# Shaping a nanobody against a prohead protease

How does a binder cover greasy side chains when charged and polar groups lie right beside them? This site on a prohead protease from Eubacteriales mixes leucine and methionine with lysine, glutamate and exposed backbone. Burying hydrocarbon is generally favorable, while burying a polar group without a partner has a cost.

The structures here are computed rather than measured, so read every effect on binding as a prediction.

Target sequence: MDIRKLLFKTLNIKPITNLTVDNKVYYLHIPNIPKEGQYVEYEILNEYGEDYGDGREILTTYRIQVDIFSYKAGDKFFELEKEIRKAMLSNGFIKENVFDAYEKETKLYHKAMRFNITL

Starting nanobody: EVQLVESGGGVVQPGGSLRLSCAASGFLFSDNAMYWYRQAAGIERELIASIFISGLTAYVDSVKGRFTISRDNSENTMYLQMNSLRAEDTGLYYCATRLVTSSGQIPVWGQGTLVTVSS

The two are predicted to dock like this:
């Protein structure tokens, strides 16, 4: 299983991409930061193997972060969070922490959403 | 009412094949990842196969190449094709999902279907 393919297929859906400035989601880093609107980045924070089935199986736990960056912390910012959460949870990811910040240098509101999955 | 109902279990010789079905009702089947678990006597239930919303699949090592998970969204049905069956495949097979709620996710299980592999 390619976790990056699963993440892309989970996040690259119209309810999410229609709320982004260019109708895309980005692995790691957007190549050019837009001048308006909002965008989504996702990344794998770490991965580690775990014994399963009394040591006969090894499964991998992936810790995931999905980031929303927006010039406005309004209704569309909140809606994008809800759509990402819904998509990730419906596809078997387990929600962890959510973290809000304001990026003063770029003047972007930032929401970091953390999840895990064991495959 | 949310329900998962497995069928297709039975007695089969080693090397044989079985196809399990899981009929789902009471929720949006196509919007949820679906899972097969198995439980051998004296052991906790173990995840063996996953099928995601996109159709991507994941398997534990002991069933890779022998078992195939699939779904038919038009029939609200998930399948497990089991080939090259072995004695260690004997157990109760459960279909499962997790439904998104306002506070997180809740597990939903079928009642299980018995697979016995014996010579």
């Amino acid at each position: 299983m390619d976790i990056r393919k699963l993440l892309f297929k989970t996040l690259n859906i119209k309810p999410i991409t229609n709320l982004t400035v260019d109708n895309k989601v980005y692995y790691l880093h957007i190549p050019n930061i837009p001048k308006e609107g909002q965008y989504v980045e996702y990344e794998i924070l770490n991965e580690y193997g775990e014994d399963y089935g009394d040591g006969r199986e090894i499964l991998t736990t992936y810790r995931i972060q999905v980031d929303i960056f927006s010039y406005k912390a309004g209704d569309k910012f909140f809606e994008l969070e809800k759509e990402i959460r819904k998509a990730m949870l419906s596809n078997g990811f387990i929600k962890e922490n959510v973290f809000d910040a304001y990026e003063k240098e770029t003047k972007l509101y930032h929401k970091a959403m953390r999840f895990n999955i064991t495959l | 009412e949310v329900q998962l109902v497995e069928s297709g279990g039975g007695v089969v010789q080693p090397g044989g094949s079985l196809r399990l079905s899981c009929a789902a009702s009471g929720f949006l089947f196509s919007d949820n990842a679906m899972y097969w678990y198995r439980q051998a006597a004296g052991i906790e239930r173990e995840l063996i196969a996953s099928i995601f919303i996109s159709g991507l699949t994941a398997y534990v090592d002991s069933v890779k190449g022998r078992f195939t998970i699939s779904r038919d969204n038009s029939e609200n049905t998930m399948y497990l094709q089991m080939n090259s069956l072995r004695a260690e495949d004997t157990g109760l097979y459960y279909c499962a999902t997790r439904l998104v709620t306002s506070s997180g996710q809740i597990p939903v299980w079928g009642q299980g279907t018995l697979v016995t592999v014996s010579s």

Numbering runs sequentially along each chain, not by an antibody scheme. All mutations are in the nanobody. Each variant is made from and compared with the current lead, initially the starting design.

## 1. Y35→E and V100→N

Q: Y35 in CDR1 grazes target N91 and G92, while V100 in CDR3 rests on target L89 and S90. What do Y35→E and V100→N do?

A: Computed binding goes down sharply, and neither mutation is kept. No reliable bound arrangement emerges. Lost nonpolar contact or a buried charge could be responsible.

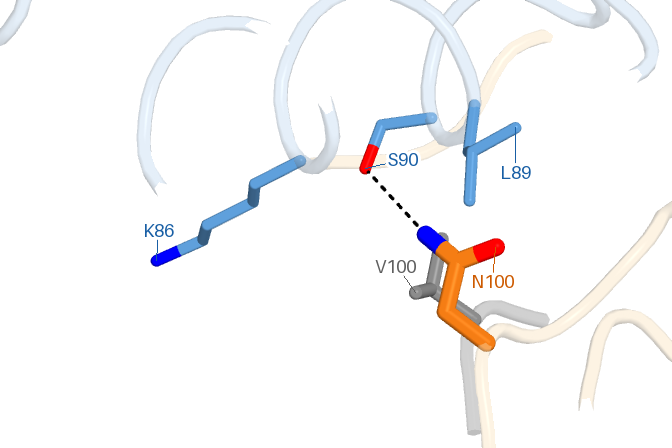
V100→N beside target K86, L89 and S90, with the old side chain gray, the new one orange and target residues blue. The close-ups each come from a single predicted structure, whose polar contacts are dashed; the text counts only contacts that most of the models share.

## 2. Q105→T

Q: Q105 in CDR3 lies against target L89 and hydrogen-bonds to the target backbone at L89 and F93. How does Q105→T fare?

A: It is predicted to improve binding and becomes the current lead. Threonine still touches L89, but those hydrogen bonds disappear, as does one from nanobody R98 to target G92. The contacts do not explain the gain, though a shorter side chain may cost less to immobilize.

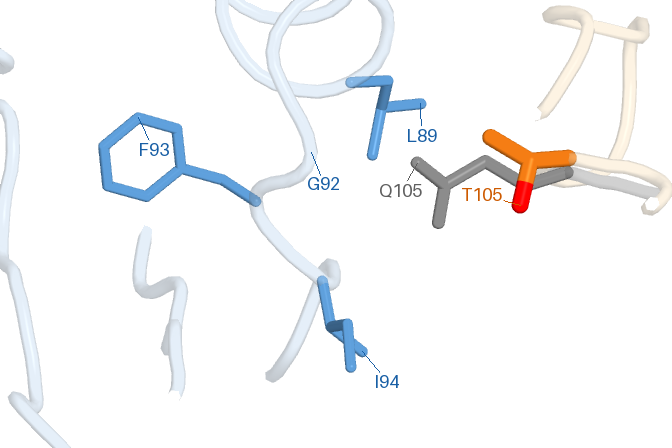
Q105→T with target L89, G92, F93 and I94.

## 3. I53→L and S103→D

Q: I53 in CDR2 sits against target S90 and N91, with a backbone hydrogen bond to N91. S103 in CDR3 brushes target K95. What follows from I53→L and S103→D?

A: Computed binding goes up, and both mutations enter the current lead. Their contacts are unchanged, while nanobody framework residue E46 leaves target G53 and nears the like-charged target E57. Attraction between aspartate and K95 may help, but neither mutation is tested alone.

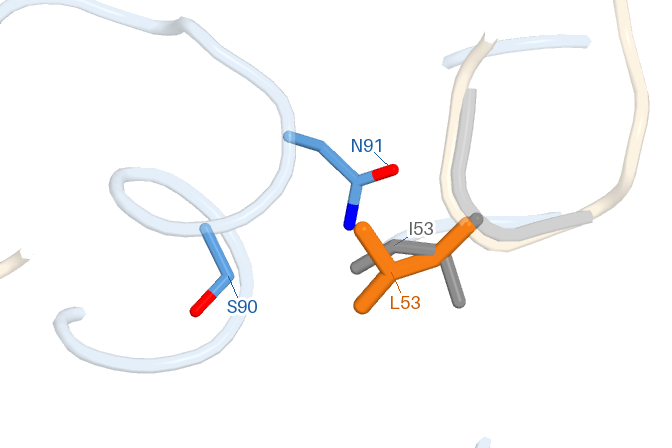
I53→L with target S90 and N91.

## 4. L56→V and A58→N

Q: In CDR2, L56 lies along the target's helical K5, L6 and K9, and A58 meets target M1. What happens with L56→V and A58→N?

A: The pair is predicted to impair binding greatly and is dropped. Valine contacts M1 and K5 but loses L6 and K9; asparagine meets target M1 and L119. Reduced helix coverage, or an amide among nonpolar groups, may be the cost.

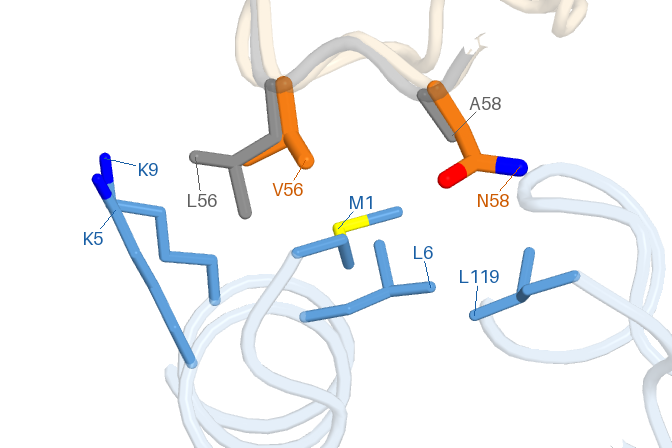
L56→V and A58→N with target M1, K5, L6, K9 and L119.

## 5. F52→Q and T57→V

Q: F52 in CDR2 nestles among target M1, L6, N91 and L119, while T57 in the same loop skims M1. How do F52→Q and T57→V affect the interface?

A: Computed binding goes far down, so the current lead stays. The variant has no dependable modeled complex. An amide is probably a poor substitute for the ring in this largely hydrophobic pocket, although valine may contribute.

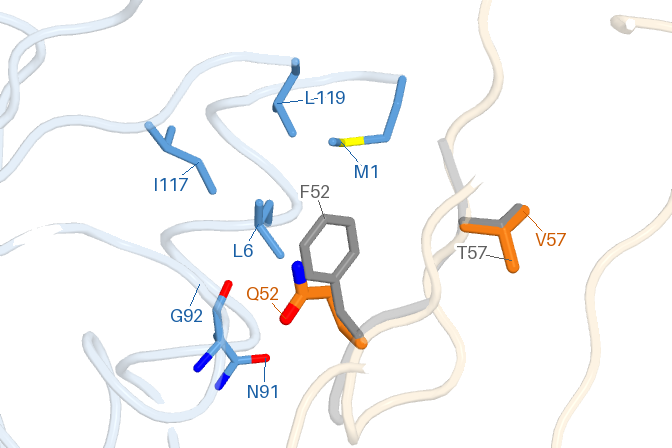
F52→Q and T57→V overlaid on the earlier pose, with target M1, L6, N91, G92, I117 and L119.

## 6. F52→N and T105→Y

Q: F52 occupies that pocket, and T105 in CDR3 touches target L89. What comes of F52→N with T105→Y?

A: This variant is predicted to impair binding severely and is set aside. Its placement is uncertain. Asparagine may underfill the pocket, or tyrosine may crowd L89.

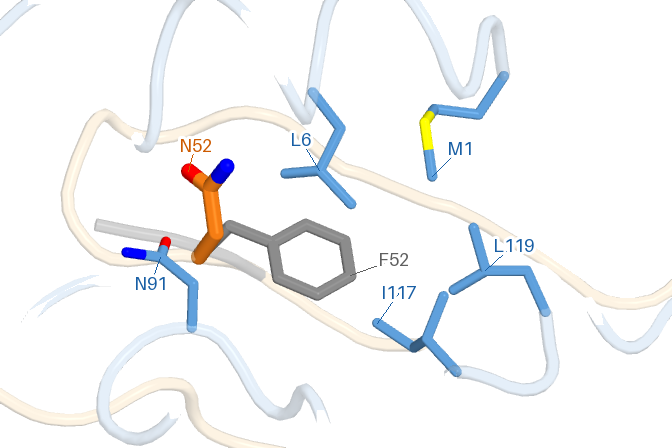
F52→N overlaid on the earlier pose, with target M1, L6, N91, I117 and L119.

## 7. F52→G and S102→D

Q: Unlike the pocket residue F52, S102 in CDR3 has no lasting target contact. What is the effect of F52→G and S102→D?

A: Computed binding goes down steeply, and neither is retained. No trustworthy pose results. Glycine presumably empties the pocket and loosens the loop; the aspartate's share is unknown.

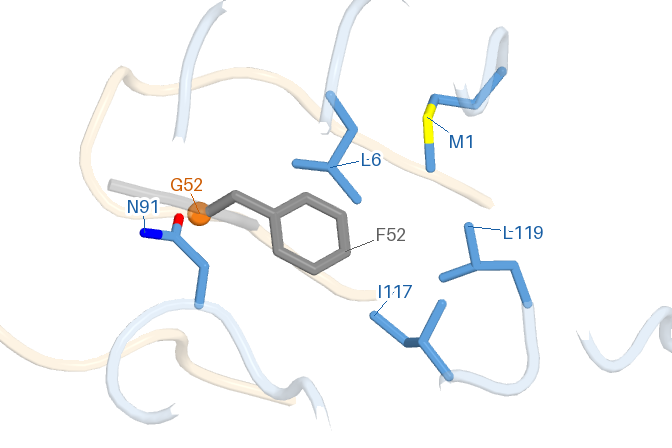
F52→G overlaid on the earlier pose, with target M1, L6, N91, I117 and L119.

## 8. S54→D

Q: S54 in CDR2 rests against target K9. What does S54→D do?

A: Computed binding goes down, so serine stays. Aspartate only grazes K9, with no salt bridge seen. It may give up water without gaining a well-placed partner, despite the opposite charge nearby.

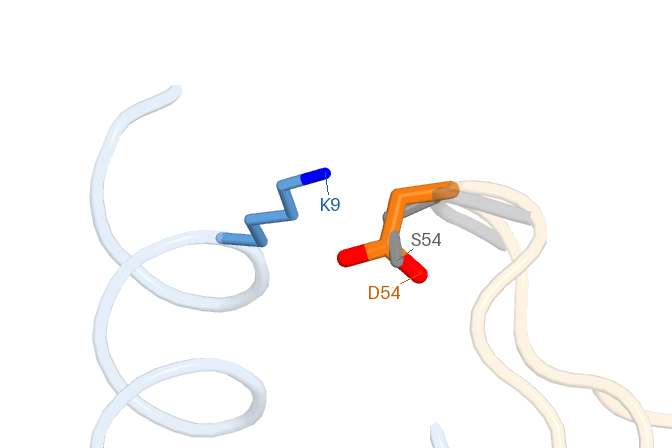
S54→D with target K9.

## 9. T57→L

Q: T57 in CDR2 makes only glancing contact with target M1. How does T57→L compare?

A: It is predicted to impair binding greatly and is not kept. Leucine still just skims M1, and nanobody L56 gains contact with that methionine. These contacts do not explain so large a loss.

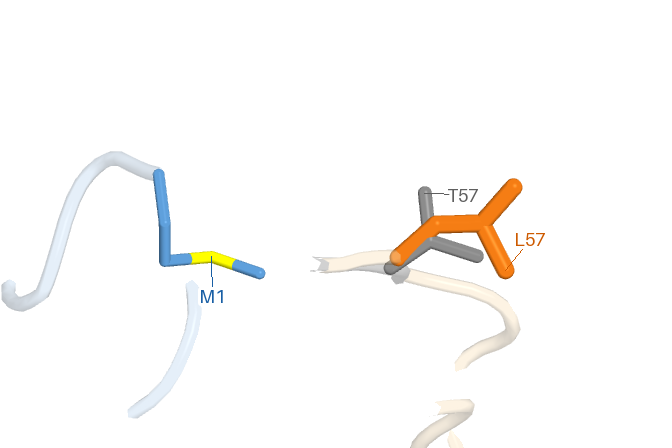
T57→L with target M1.

## 10. F52→L and V100→N

Q: F52 fills the pocket beside target L6, and V100 covers target L89 and S90. What results from F52→L with V100→N?

A: Computed binding goes down heavily, leaving the current lead in place. The complex cannot be modeled with confidence. Leucine may lack the ring's reach, but V100→N also appears in variant 1 and could account for the loss.

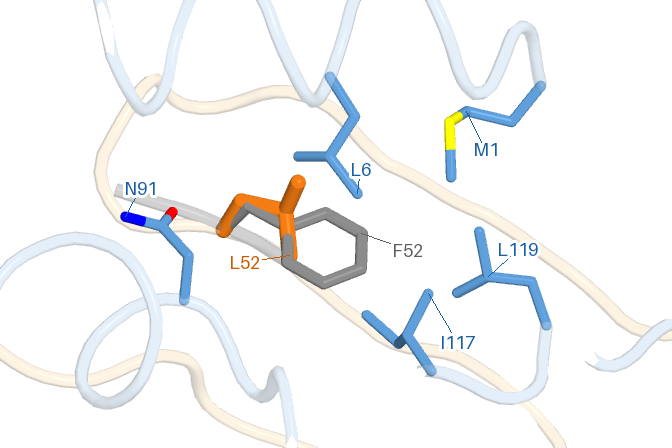
F52→L overlaid on the earlier pose, with target M1, L6, N91, I117 and L119.

## 11. R98→L

Q: R98 in CDR3 now lightly touches target I94. What does R98→L change?

A: Computed binding is about the same, and arginine stays. Leucine settles against target G92, which suggests that neither this contact nor arginine's charge is decisive.

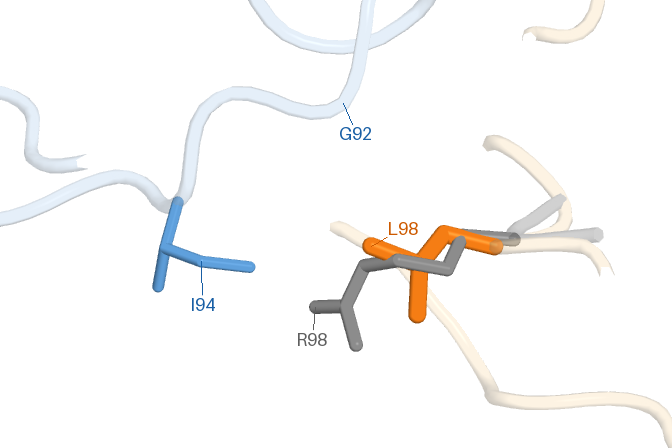
R98→L with target G92 and I94.

## 12. L53→I and S102→E

Q: L53 contacts target S90 and N91, with a backbone hydrogen bond to the latter; S102 has no regular target partner. How do L53→I and S102→E fare?

A: Together they are predicted to improve binding, and both join the current lead. The restored isoleucine keeps the same contacts, and glutamate finds no steady partner. Side-chain fit or longer-range electrostatics might matter, but the contacts leave the gain unexplained.

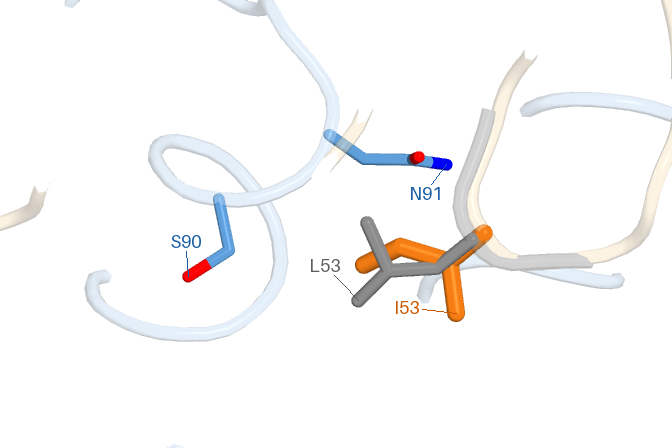
L53→I with target S90 and N91.

## 13. F52→Y

Q: F52 now contacts target M1, L6, N91, I117 and L119. What happens when F52→Y adds a hydroxyl?

A: Computed binding goes down sharply, so phenylalanine remains. Tyrosine keeps M1, L6 and N91 but loses I117 and L119. The pocket's nonpolar strand side probably accommodates the hydroxyl poorly.

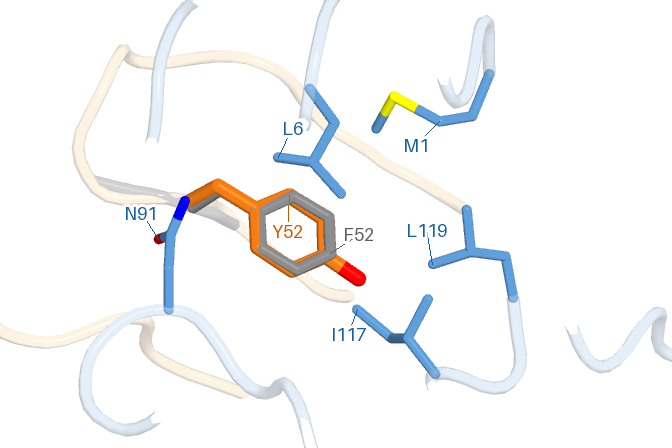
F52→Y with target M1, L6, N91, I117 and L119.

## 14. F52→Y and I53→S

Q: F52 sits in the pocket, with I53 alongside on target S90 and N91. What do F52→Y and I53→S do together?

A: They are predicted to impair binding severely and are discarded. No convincing complex emerges. Tyrosine is already costly alone, and serine may remove further packing.

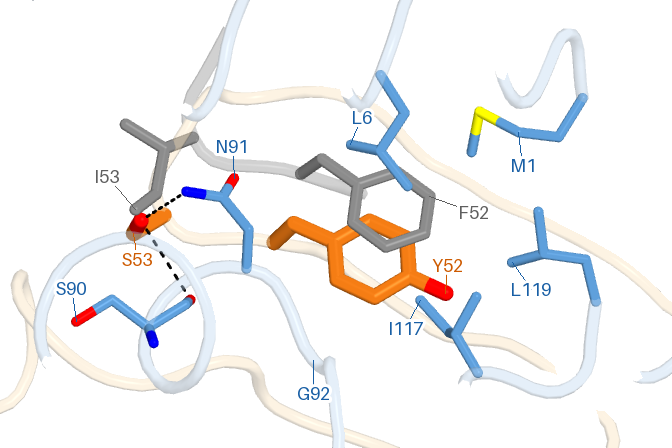
F52→Y and I53→S with target M1, L6, S90, N91, G92, I117 and L119.

## 15. F52→Q

Q: F52 spans the pocket from target M1 and L6 to I117 and L119. What does F52→Q do alone?

A: Computed binding goes far down, and the current lead holds. The binding geometry is again unresolved. This mutation suffices for a large loss, probably because a flexible amide cannot replace a flat, nonpolar ring.

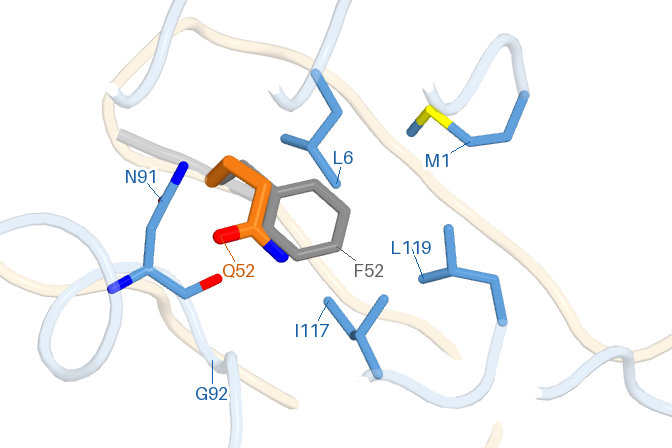
F52→Q overlaid on the earlier pose, with target M1, L6, N91, G92, I117 and L119.

## 16. L56→Y and A58→V

Q: L56 now leans on target K5 and L6, while A58 brushes target M1 and L119. What follows from L56→Y and A58→V?

A: The pair is predicted to impair binding greatly and is not adopted. No reliable contacts can be read. Both side chains grow, so crowding is plausible at either position.

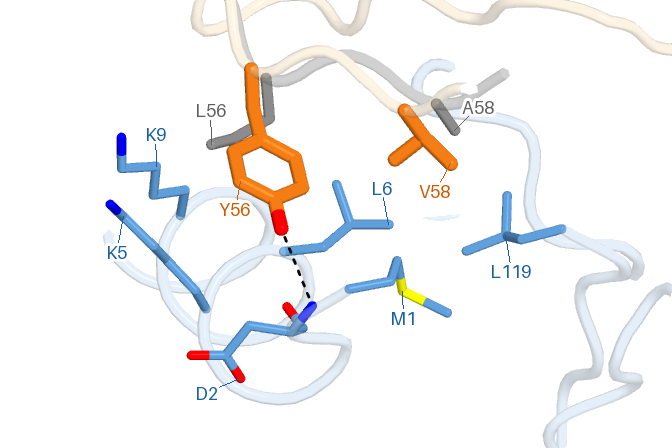
L56→Y and A58→V with target M1, D2, K5, L6, K9 and L119.

## 17. L56→I and T57→I

Q: L56 meets target K5 and L6, and T57 skims target M1. How do L56→I and T57→I compare?

A: Computed binding goes down steeply, and neither is kept. I56 contacts target K5, L6 and K9, and I57 still skims M1, but nanobody F52 loses M1. The altered side chains may shift CDR2 and disturb the ring's fit.

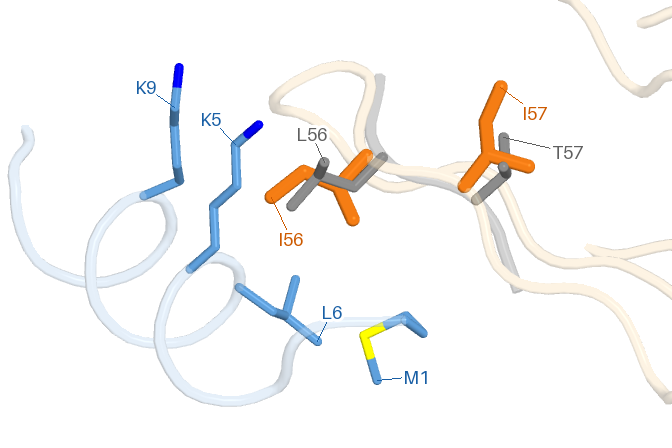
L56→I and T57→I with target M1, K5, L6 and K9.

## 18. D31→E and L56→Q

Q: D31 in CDR1 grazes target S90, and L56 lies against target K5 and L6. What comes of D31→E and L56→Q?

A: This variant is predicted to impair binding severely, so the current lead stands. Its position on the target is uncertain. Glutamine may suit the helix's nonpolar surface poorly, though the longer acid could also contribute.

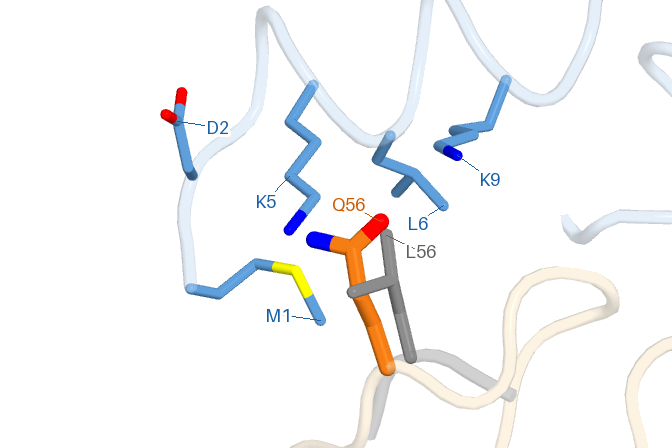
L56→Q with target M1, D2, K5, L6 and K9.

## What this target wants

Variant 12 ranks best overall. It differs from the start by S102→E, S103→D and Q105→T, with far better computed binding and a confidently modeled interface.

Final nanobody: EVQLVESGGGVVQPGGSLRLSCAASGFLFSDNAMYWYRQAAGIERELIASIFISGLTAYVDSVKGRFTISRDNSENTMYLQMNSLRAEDTGLYYCATRLVTEDGTIPVWGQGTLVTVSS

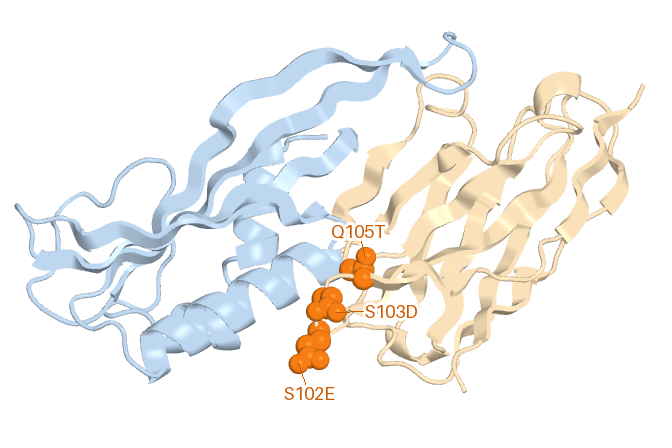
The whole final complex, with the target pale blue, the nanobody pale orange and side chains that differ from the start as orange spheres.

The predictions favor a closely fitted, hydrophobic CDR2. Phenylalanine at 52 fills the pocket of target M1, L6, N91, I117 and L119. Leucine at 56 covers target K5 and L6, and isoleucine or leucine at 53 lies on target S90 and N91. Serine at 54, threonine at 57 and alanine at 58 are preferred around them, although positions 53, 56 and 58 are varied only in pairs.

In CDR3, the favored design places compact V100 and T105 against target L89. It carries acids at 102 and 103, neither tested alone, with a backbone hydrogen bond between D103 and target K95. Unvaried nanobody residues add further backbone hydrogen bonds: A33 with target S90, L47 with target Y52, and D61 and S62 with target E57.

The predictions argue against shrinking F52 or making it more polar, even by a hydroxyl. They also disfavor aspartate at 54, leucine at 57, and every tested pair that replaces L56 or puts asparagine at 100.